# Editing a minibinder against Hfq

The target is the bacterial RNA-binding protein Hfq: MKSINLQDTFLNQLRKNSVFVTVFLLNGFQLKGTVKSYDNFTVLLLDAENKQHLIYKHAISTFVPAKQIEFLETEV

The starting design is an 89-residue minibinder: SNLNEFKGEKLVAHFFRLDGKDAFIFGSKKLGIFNVYVTDDDNKDWEIATIKVDGDNITLTFEDDADDEYKKRKDEIIKRFKEFLAIIQ

This is the structural model for those sequences.
Amino acid sequence: MKSINLQDTFLNQLRKNSVFVTVFLLNGFQLKGTVKSYDNFTVLLLDAENKQHLIYKHAISTFVPAKQIEFLETEV
Amino acid sequence: SNLNEFKGEKLVAHFFRLDGKDAFIFGSKKLGIFNVYVTDDDNKDWEIATIKVDGDNITLTFEDDADDEYKKRKDEIIKRFKEFLAIIQ
Repeated sequence: MKSINLQDTFLNQLRKNSVFVTVFLLNGFQLKGTVKSYDNFTVLLLDAENKQHLIYKHAISTFVPAKQIEFLETEV
Repeated sequence: SNLNEFKGEKLVAHFFRLDGKDAFIFGSKKLGIFNVYVTDDDNKDWEIATIKVDGDNITLTFEDDADDEYKKRKDEIIKRFKEFLAIIQ
């Protein structure tokens, strides 16, 4: 069985292309913005008012991007 | 794996816990195709199943080499997937 880094690829595409996303939280709240950075535990979201939200990944239910994501297979 | 089918698609992701592990569902509502992953302690993602949606019909098919412990939890995975569908409708 071969593993992949799909979660990182998805988040990096959102970050790299400044894709506007709706982030649904486990507590029922929604945050909207672009992904500024992320690591193994957190996502930093920048909203339309330029406010930063540091969100633990375990608090996130769902990412819904506003537009299609280019999921490219690239040789590095 | 359905990665080729996802090219050019609006992709959504849903995070949940399965058997004490981090898991997520990744796919396209338009296509009705979703892959289920478990994330290991090294933050590597392992595909365990594919979910296909056709109208009201939800079909989950496990990868042949998925751990039996995940195969025993089919109904839990479908329950989490239905919660996900309710969010993205």

The site combines Hfq's N-terminal tail, a helix bearing Leu6, Gln7 and Phe10, and a strand running through Ser61 to Val64. The binder's first strand pairs with that target strand, while its fourth runs along the tail. All structures and binding effects here are computed predictions, with no experimental measurements behind them.

Each edit changes one binder residue in the working design, the best so far, and is judged against it.

## Design 1: p.Phe15Leu

What happens when leucine replaces Phe15 in the binder's first strand?

Computed binding goes up, and the edit is kept. Leucine gives up contact with target Gln7 but retains the packing against Phe63 and the backbone hydrogen bond with Ser61. A smaller hydrophobic side chain may fit more comfortably beside the paired strands.

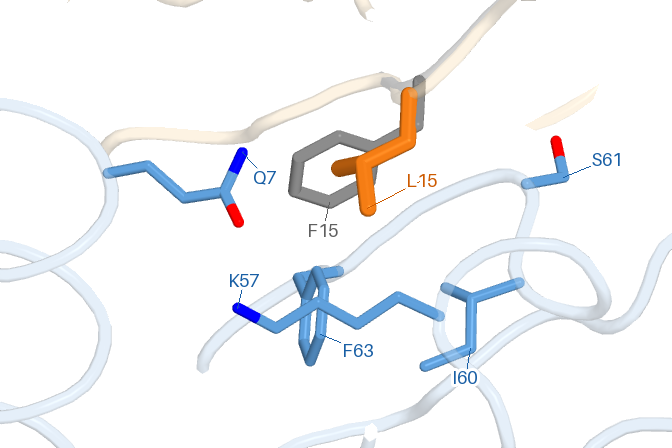
The p.Phe15Leu edit, with the old side chain gray, the new one orange, and target Gln7, Lys57, Ile60, Ser61 and Phe63 blue. In every panel, a dashed line is a polar contact in that particular model; the description keeps to bonds found in a majority of the models.

## Design 2: p.Trp46Lys

How does lysine fare in place of Trp46, on the binder's fourth strand?

This design is inferior by the score, so tryptophan stays. Its broad ring lies against target Met1, Lys2 and Ser3, whereas lysine finds no lasting partner. Binder Lys44 and Asp45 also lose packing against the tail, and binder Asp22 loses its hydrogen bond to target His58. The ring may help hold the tail in place.

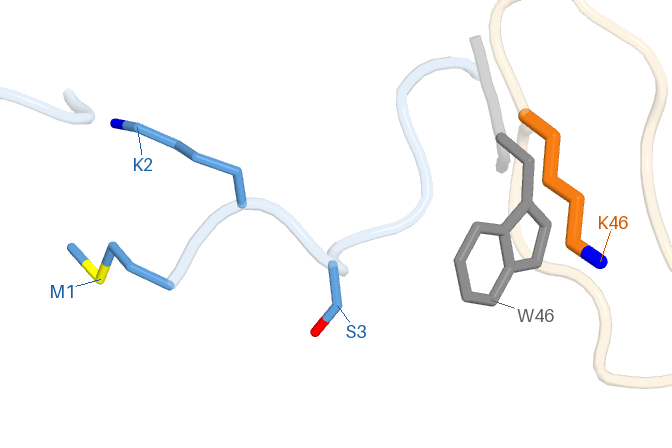
The p.Trp46Lys edit beside target Met1, Lys2 and Ser3.

## Design 3: p.Leu3Val

What follows from changing Leu3, in a binder loop, to valine?

Computed binding goes down sharply, and the edit is dropped. Leucine rests against target Leu6, but with valine the complex cannot be modelled reliably. The shorter side chain may fall short of that hydrophobic partner.

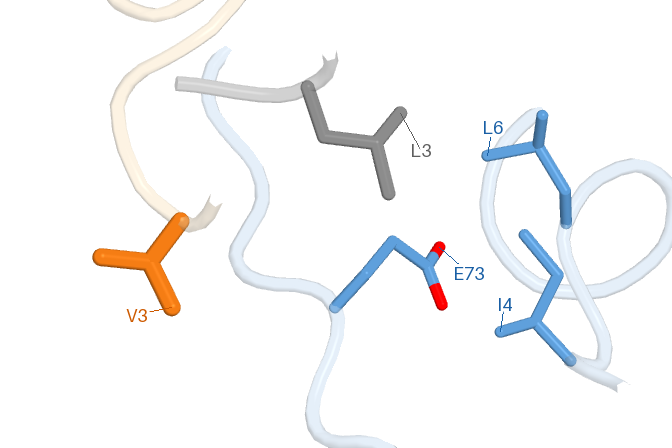
The p.Leu3Val variant laid onto the earlier design's pose, with target Ile4, Leu6 and Glu73.

## Design 4: p.Leu15Trp

How does tryptophan compare with leucine at binder position 15?

By the score it is inferior, and leucine remains. Tryptophan keeps the contacts with target Ser61 and Phe63, hydrogen-bonds to Gln7, and adds packing against Gln7, Phe10 and Ile60. Further contacts appear elsewhere, including one between binder Leu11 and target Ile69. These gains do not explain the result, though a bulky ring may strain the fit.

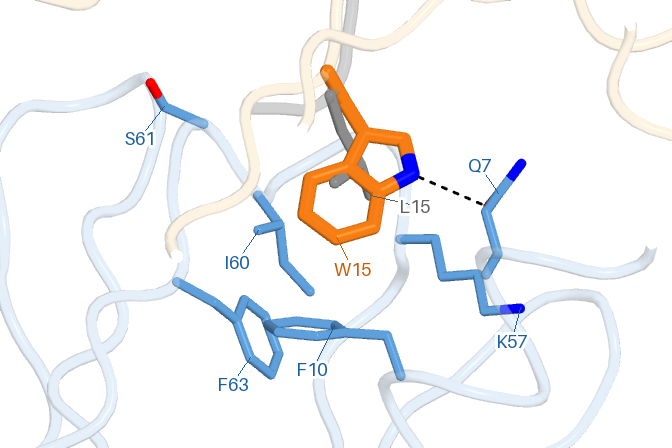
The p.Leu15Trp edit among target Gln7, Phe10, Ile60, Ser61 and Phe63.

## Design 5: p.Ile87Asn

What does asparagine do in place of Ile87, on the binder's helix?

The design is far inferior by the score and is set aside. Isoleucine covers target Phe24 and Thr62, while the variant has no dependable placement on Hfq. A polar amide is probably a poor match for the aromatic surface there.

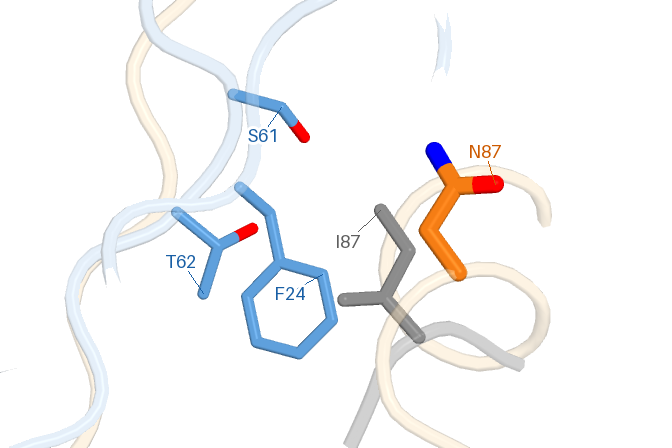
The p.Ile87Asn edit near target Phe24, Ser61 and Thr62.

## Design 6: p.Asp65Phe

Which way does the prediction move when binder loop residue Asp65 becomes phenylalanine?

Computed binding goes down, so aspartate is retained. Both side chains lie against target Met1, but only aspartate hydrogen-bonds to its backbone. Binder Tyr37 also loses contact with target Ile4. The added hydrophobic surface apparently does not repay these losses.

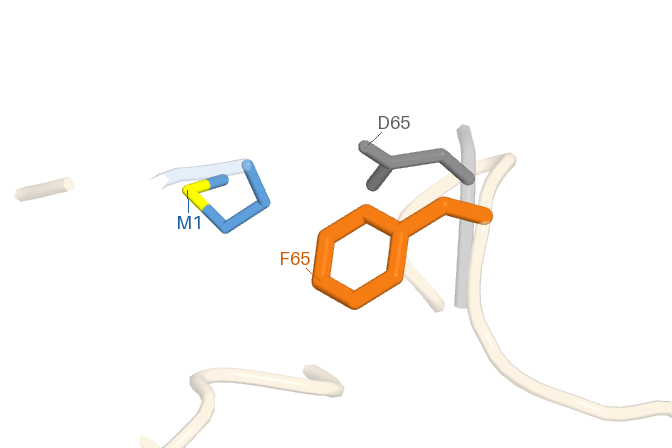
The p.Asp65Phe edit next to target Met1.

## Design 7: p.Glu47Val

What is the effect of valine in place of Glu47, on the binder's fourth strand?

Computed binding goes down steeply, and glutamate stays. It only grazes target Met1, yet the valine variant yields no trustworthy arrangement of the complex. So faint a contact does not account for so large a change.

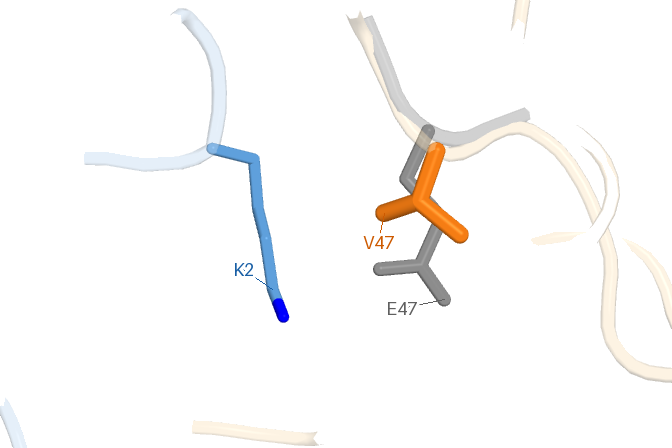
The p.Glu47Val edit with target Lys2.

## Design 8: p.Leu11Tyr

How does the design respond when binder loop residue Leu11 becomes tyrosine?

It is markedly inferior by the score, and the edit is discarded. Leucine nestles against target Phe71, whereas with tyrosine the binder's position becomes uncertain. The longer, rigid side chain and its hydroxyl may be hard to accommodate at this hydrophobic spot.

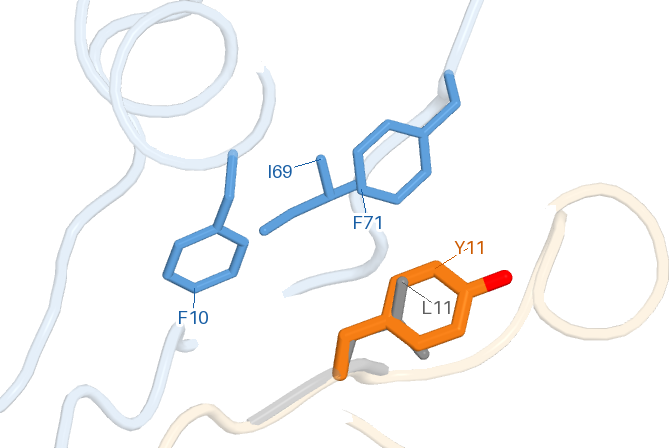
The p.Leu11Tyr edit near target Phe10, Ile69 and Phe71.

## Design 9: p.Trp46Gly

What happens with glycine in place of binder Trp46?

Computed binding goes down, leaving the working design unchanged. Without a side chain, this position loses its hold on target Met1, Lys2 and Ser3. Binder Asn43 and Asp45 pick up contacts with target Asn5, but other contacts with target Ile4, Leu6 and His58 disappear. As with lysine, the likely cost is the missing ring surface along the tail.

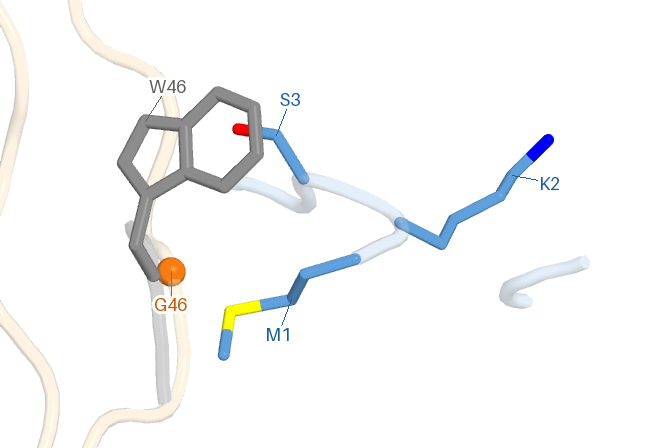
The p.Trp46Gly edit beside target Met1, Lys2 and Ser3.

## Design 10: p.Leu3Ala

How does alanine perform in place of binder Leu3?

The score rates it far inferior, and leucine is retained. Alanine makes no persistent contact with target Leu6 or any other part of Hfq. Binder Lys44 and Asp45 also stop packing against target Ser3 and Ile4, respectively. Together with valine, this suggests that the position needs leucine's reach.

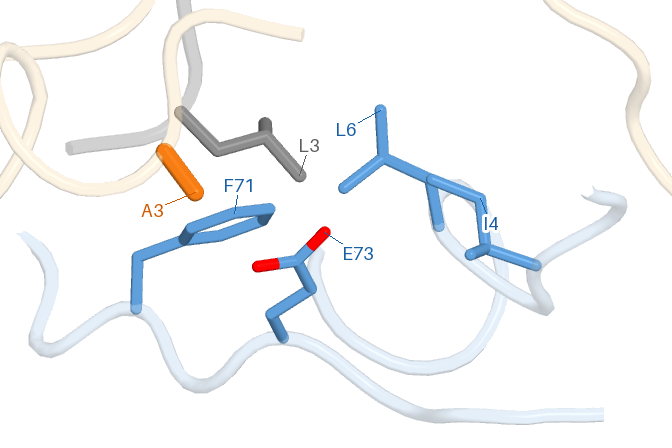
The p.Leu3Ala edit with target Ile4, Leu6, Phe71 and Glu73.

## Design 11: p.Ile87Ala

What comes of exchanging binder Ile87 for alanine?

Computed binding goes down, so isoleucine stays. Alanine merely brushes target Phe24 and no longer reaches Thr62. The setback is smaller than with asparagine, suggesting that this surface tolerates a small nonpolar group more readily than a polar one.

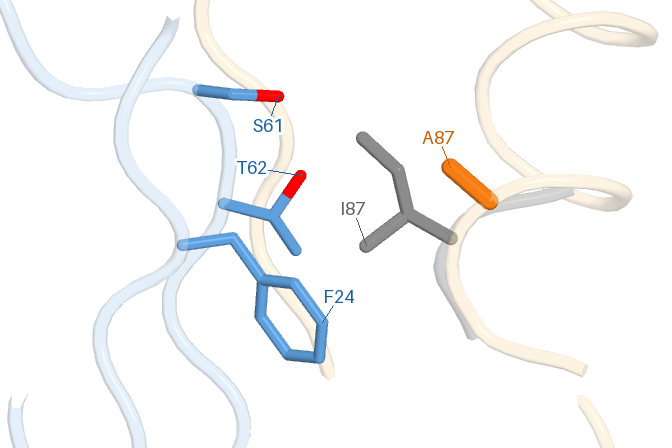
The p.Ile87Ala edit near target Phe24, Ser61 and Thr62.

## Design 12: p.Arg17Tyr

How does tyrosine compare with Arg17 in the binder's first strand?

Tyrosine is inferior by the score and is not adopted. Arginine hardly meets target His58, while the new ring settles against it. The closer contact leaves the decline unexplained.

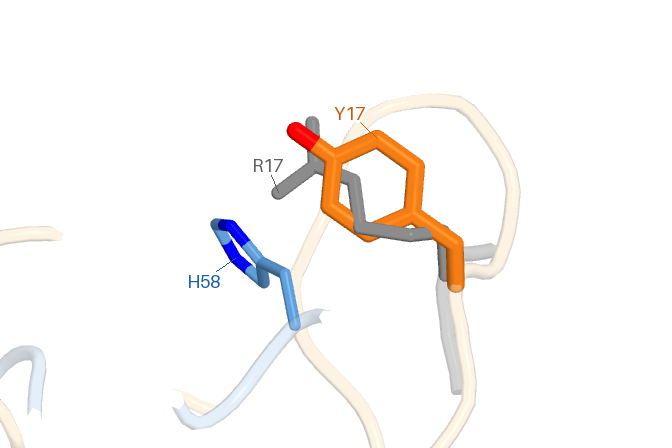
The p.Arg17Tyr edit next to target His58.

## Design 13: p.Phe24Thr

What follows when Phe24, on the binder's second strand, becomes threonine?

Computed binding goes up, and this becomes the working design. Phenylalanine contacts target Leu6 and Gln7; threonine keeps only Leu6, against which binder Asp45 now packs as well. Threonine generally suits strands, and in these surroundings it may let its neighbors settle against the target helix.

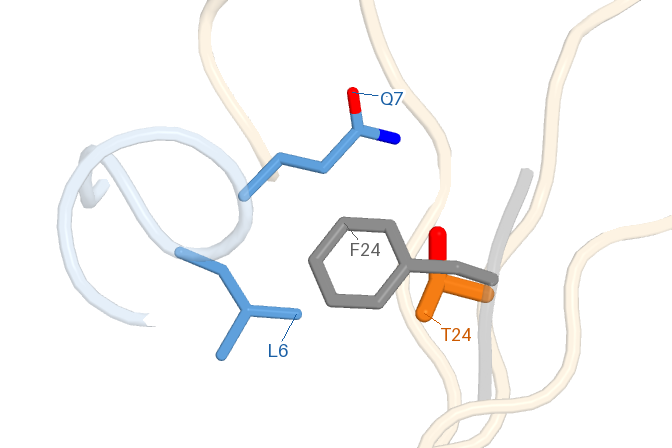
The p.Phe24Thr edit beside target Leu6 and Gln7.

## Design 14: p.Ala13Met

What does methionine do in place of Ala13, in the binder's first strand?

The design is superior by the score, so the edit carries forward. Alanine already touches target Phe10 and Phe63 and shares a backbone hydrogen bond with the latter. Methionine preserves all of this and extends to target Leu6 and Gln7. Its flexible, nonpolar chain plausibly fills space that alanine leaves open.

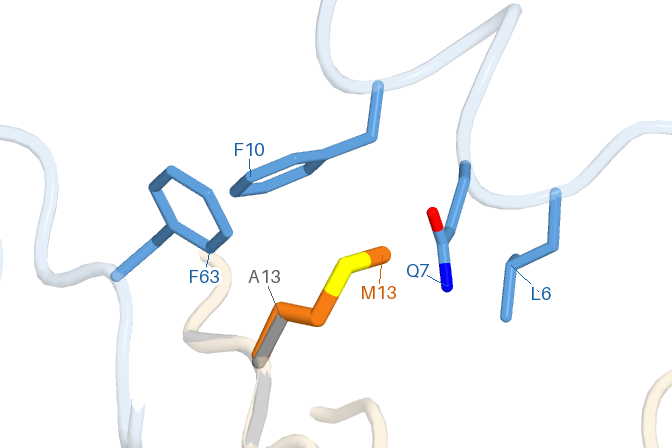
The p.Ala13Met edit among target Leu6, Gln7, Phe10 and Phe63.

## Design 15: p.Thr24Phe

How does the design fare when binder Thr24 returns to phenylalanine?

Computed binding goes up, and phenylalanine rejoins the working design. The ring contacts target Gln7 as well as Leu6. Meanwhile, binder Met13 stops packing against target Leu6 and Phe63, and binder Asp45 stops packing against that same leucine.

Threonine is preferred alongside binder Ala13, but phenylalanine alongside Met13. The two positions face the same target helix and seem to influence each other, although the contacts alone do not explain the reversal.

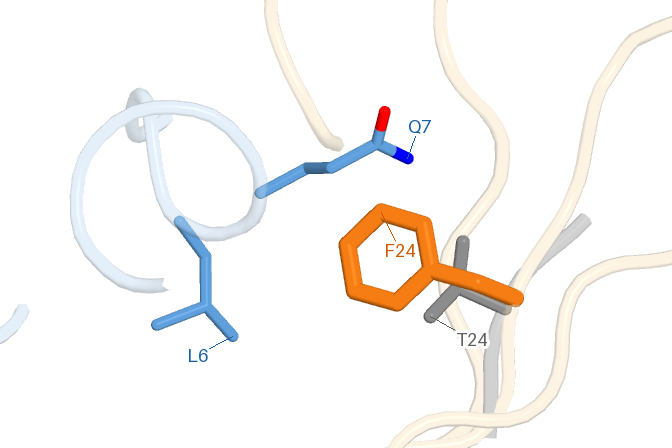
The p.Thr24Phe edit beside target Leu6 and Gln7.

## Design 16: p.Ile87Phe

What is the effect of phenylalanine in place of binder Ile87?

The result is inferior by the score, and isoleucine remains. In the working design it touches target Phe24; phenylalanine reaches Ser61 too. Binder Leu3, Lys10 and Ile88 also gain contacts with target Leu6, Ala66 and Thr62, respectively. The additions do not explain the outcome, but isoleucine's compact shape may simply fit better.

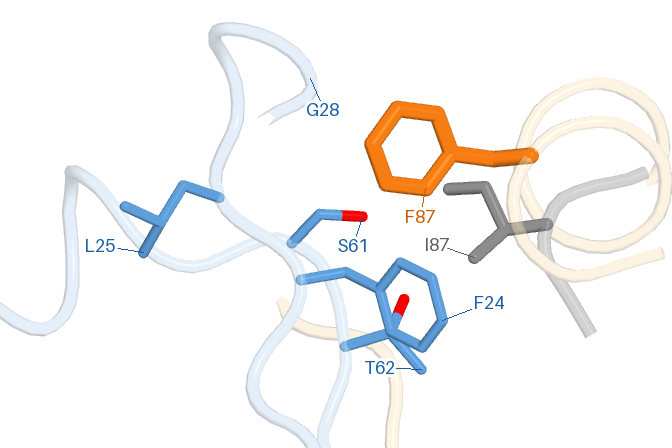
The p.Ile87Phe edit with target Phe24, Leu25, Gly28, Ser61 and Thr62.

## Design 17: p.Lys44Arg

What happens when Lys44, on the binder's fourth strand, becomes arginine?

Computed binding holds about level, and the working design keeps lysine. Both residues lie against target Ser3. Each is long and positively charged, which probably lets them serve equally here.

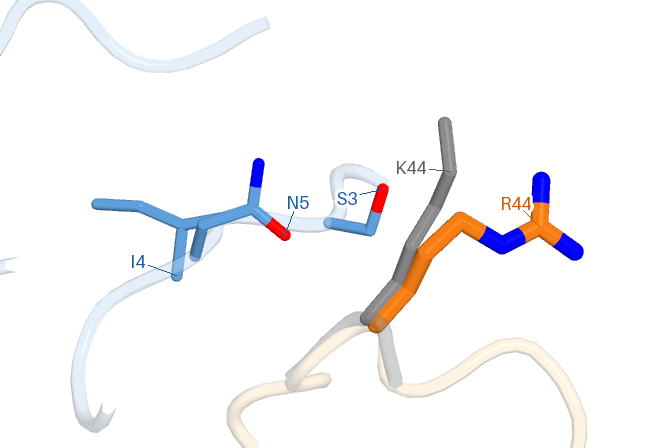
The p.Lys44Arg edit near target Ser3, Ile4 and Asn5.

## Design 18: p.Met13Asp

How does aspartate fare in place of binder Met13?

Computed binding goes down a long way, so methionine stays. It rests against target Gln7 and Phe10 and pairs with the backbone of Phe63, whereas the aspartate variant cannot be placed with any certainty. Burying a charge beside aromatic rings is likely to be costly.

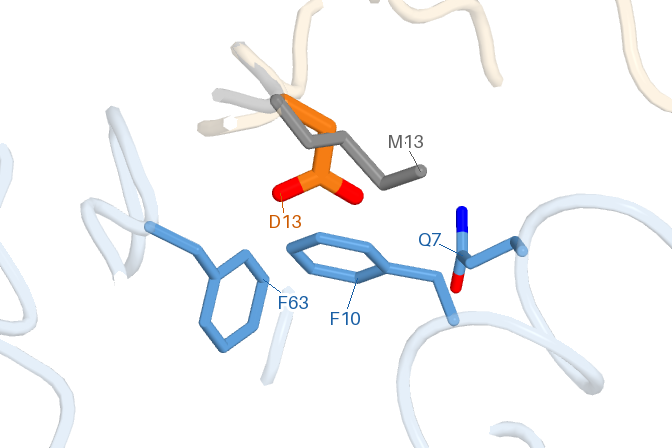
The p.Met13Asp variant laid onto the earlier design's pose, with target Gln7, Phe10 and Phe63.

## The final design: p.Ala13Met/p.Phe15Leu

The best overall is design 15: SNLNEFKGEKLVMHLFRLDGKDAFIFGSKKLGIFNVYVTDDDNKDWEIATIKVDGDNITLTFEDDADDEYKKRKDEIIKRFKEFLAIIQ

It is far superior to the start by the score, and its interface is predicted with confidence. Because the edits at binder position 24 cancel, it differs from the start only by p.Ala13Met/p.Phe15Leu.

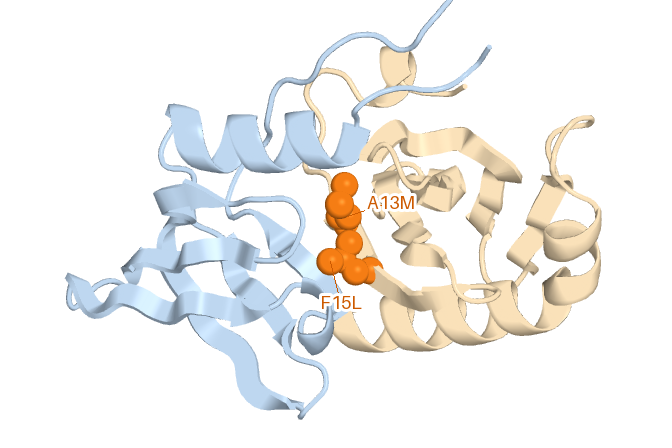
The whole final complex, with the target pale blue, the binder pale orange, and the side chains changed by p.Ala13Met/p.Phe15Leu as orange spheres.

## What Hfq wants from a binder

The predictions favor backbone pairing in two places: binder positions 13 and 15 with target Phe63 and Ser61, and binder Asp45 with target Ile4. On the first strand, they favor nonpolar side chains of moderate size, with Met13 reaching target Gln7 and Phe10, and Leu15 meeting target Ile60 and Phe63.

Around this core, the preferred binder residues are Trp46 along the target's tail, Leu11 against target Phe71, Ile87 against target Phe24, and leucine at position 3. Binder Phe24, Phe26 and Tyr37 cover target Leu6, with the choice at 24 apparently depending on position 13. Binder His14, Asp22 and Asn43 supply hydrogen bonds, though no edit tests them.

The predictions argue against shortening binder Leu3, removing the ring at 46, placing aspartate at 13 or asparagine or alanine at 87, and swapping Glu47 for valine. They also disfavor the aromatic residues tried at binder positions 11, 15, 17, 65 and 87, even where these add contacts. The favored side chain is one whose size and polarity match its own patch of Hfq.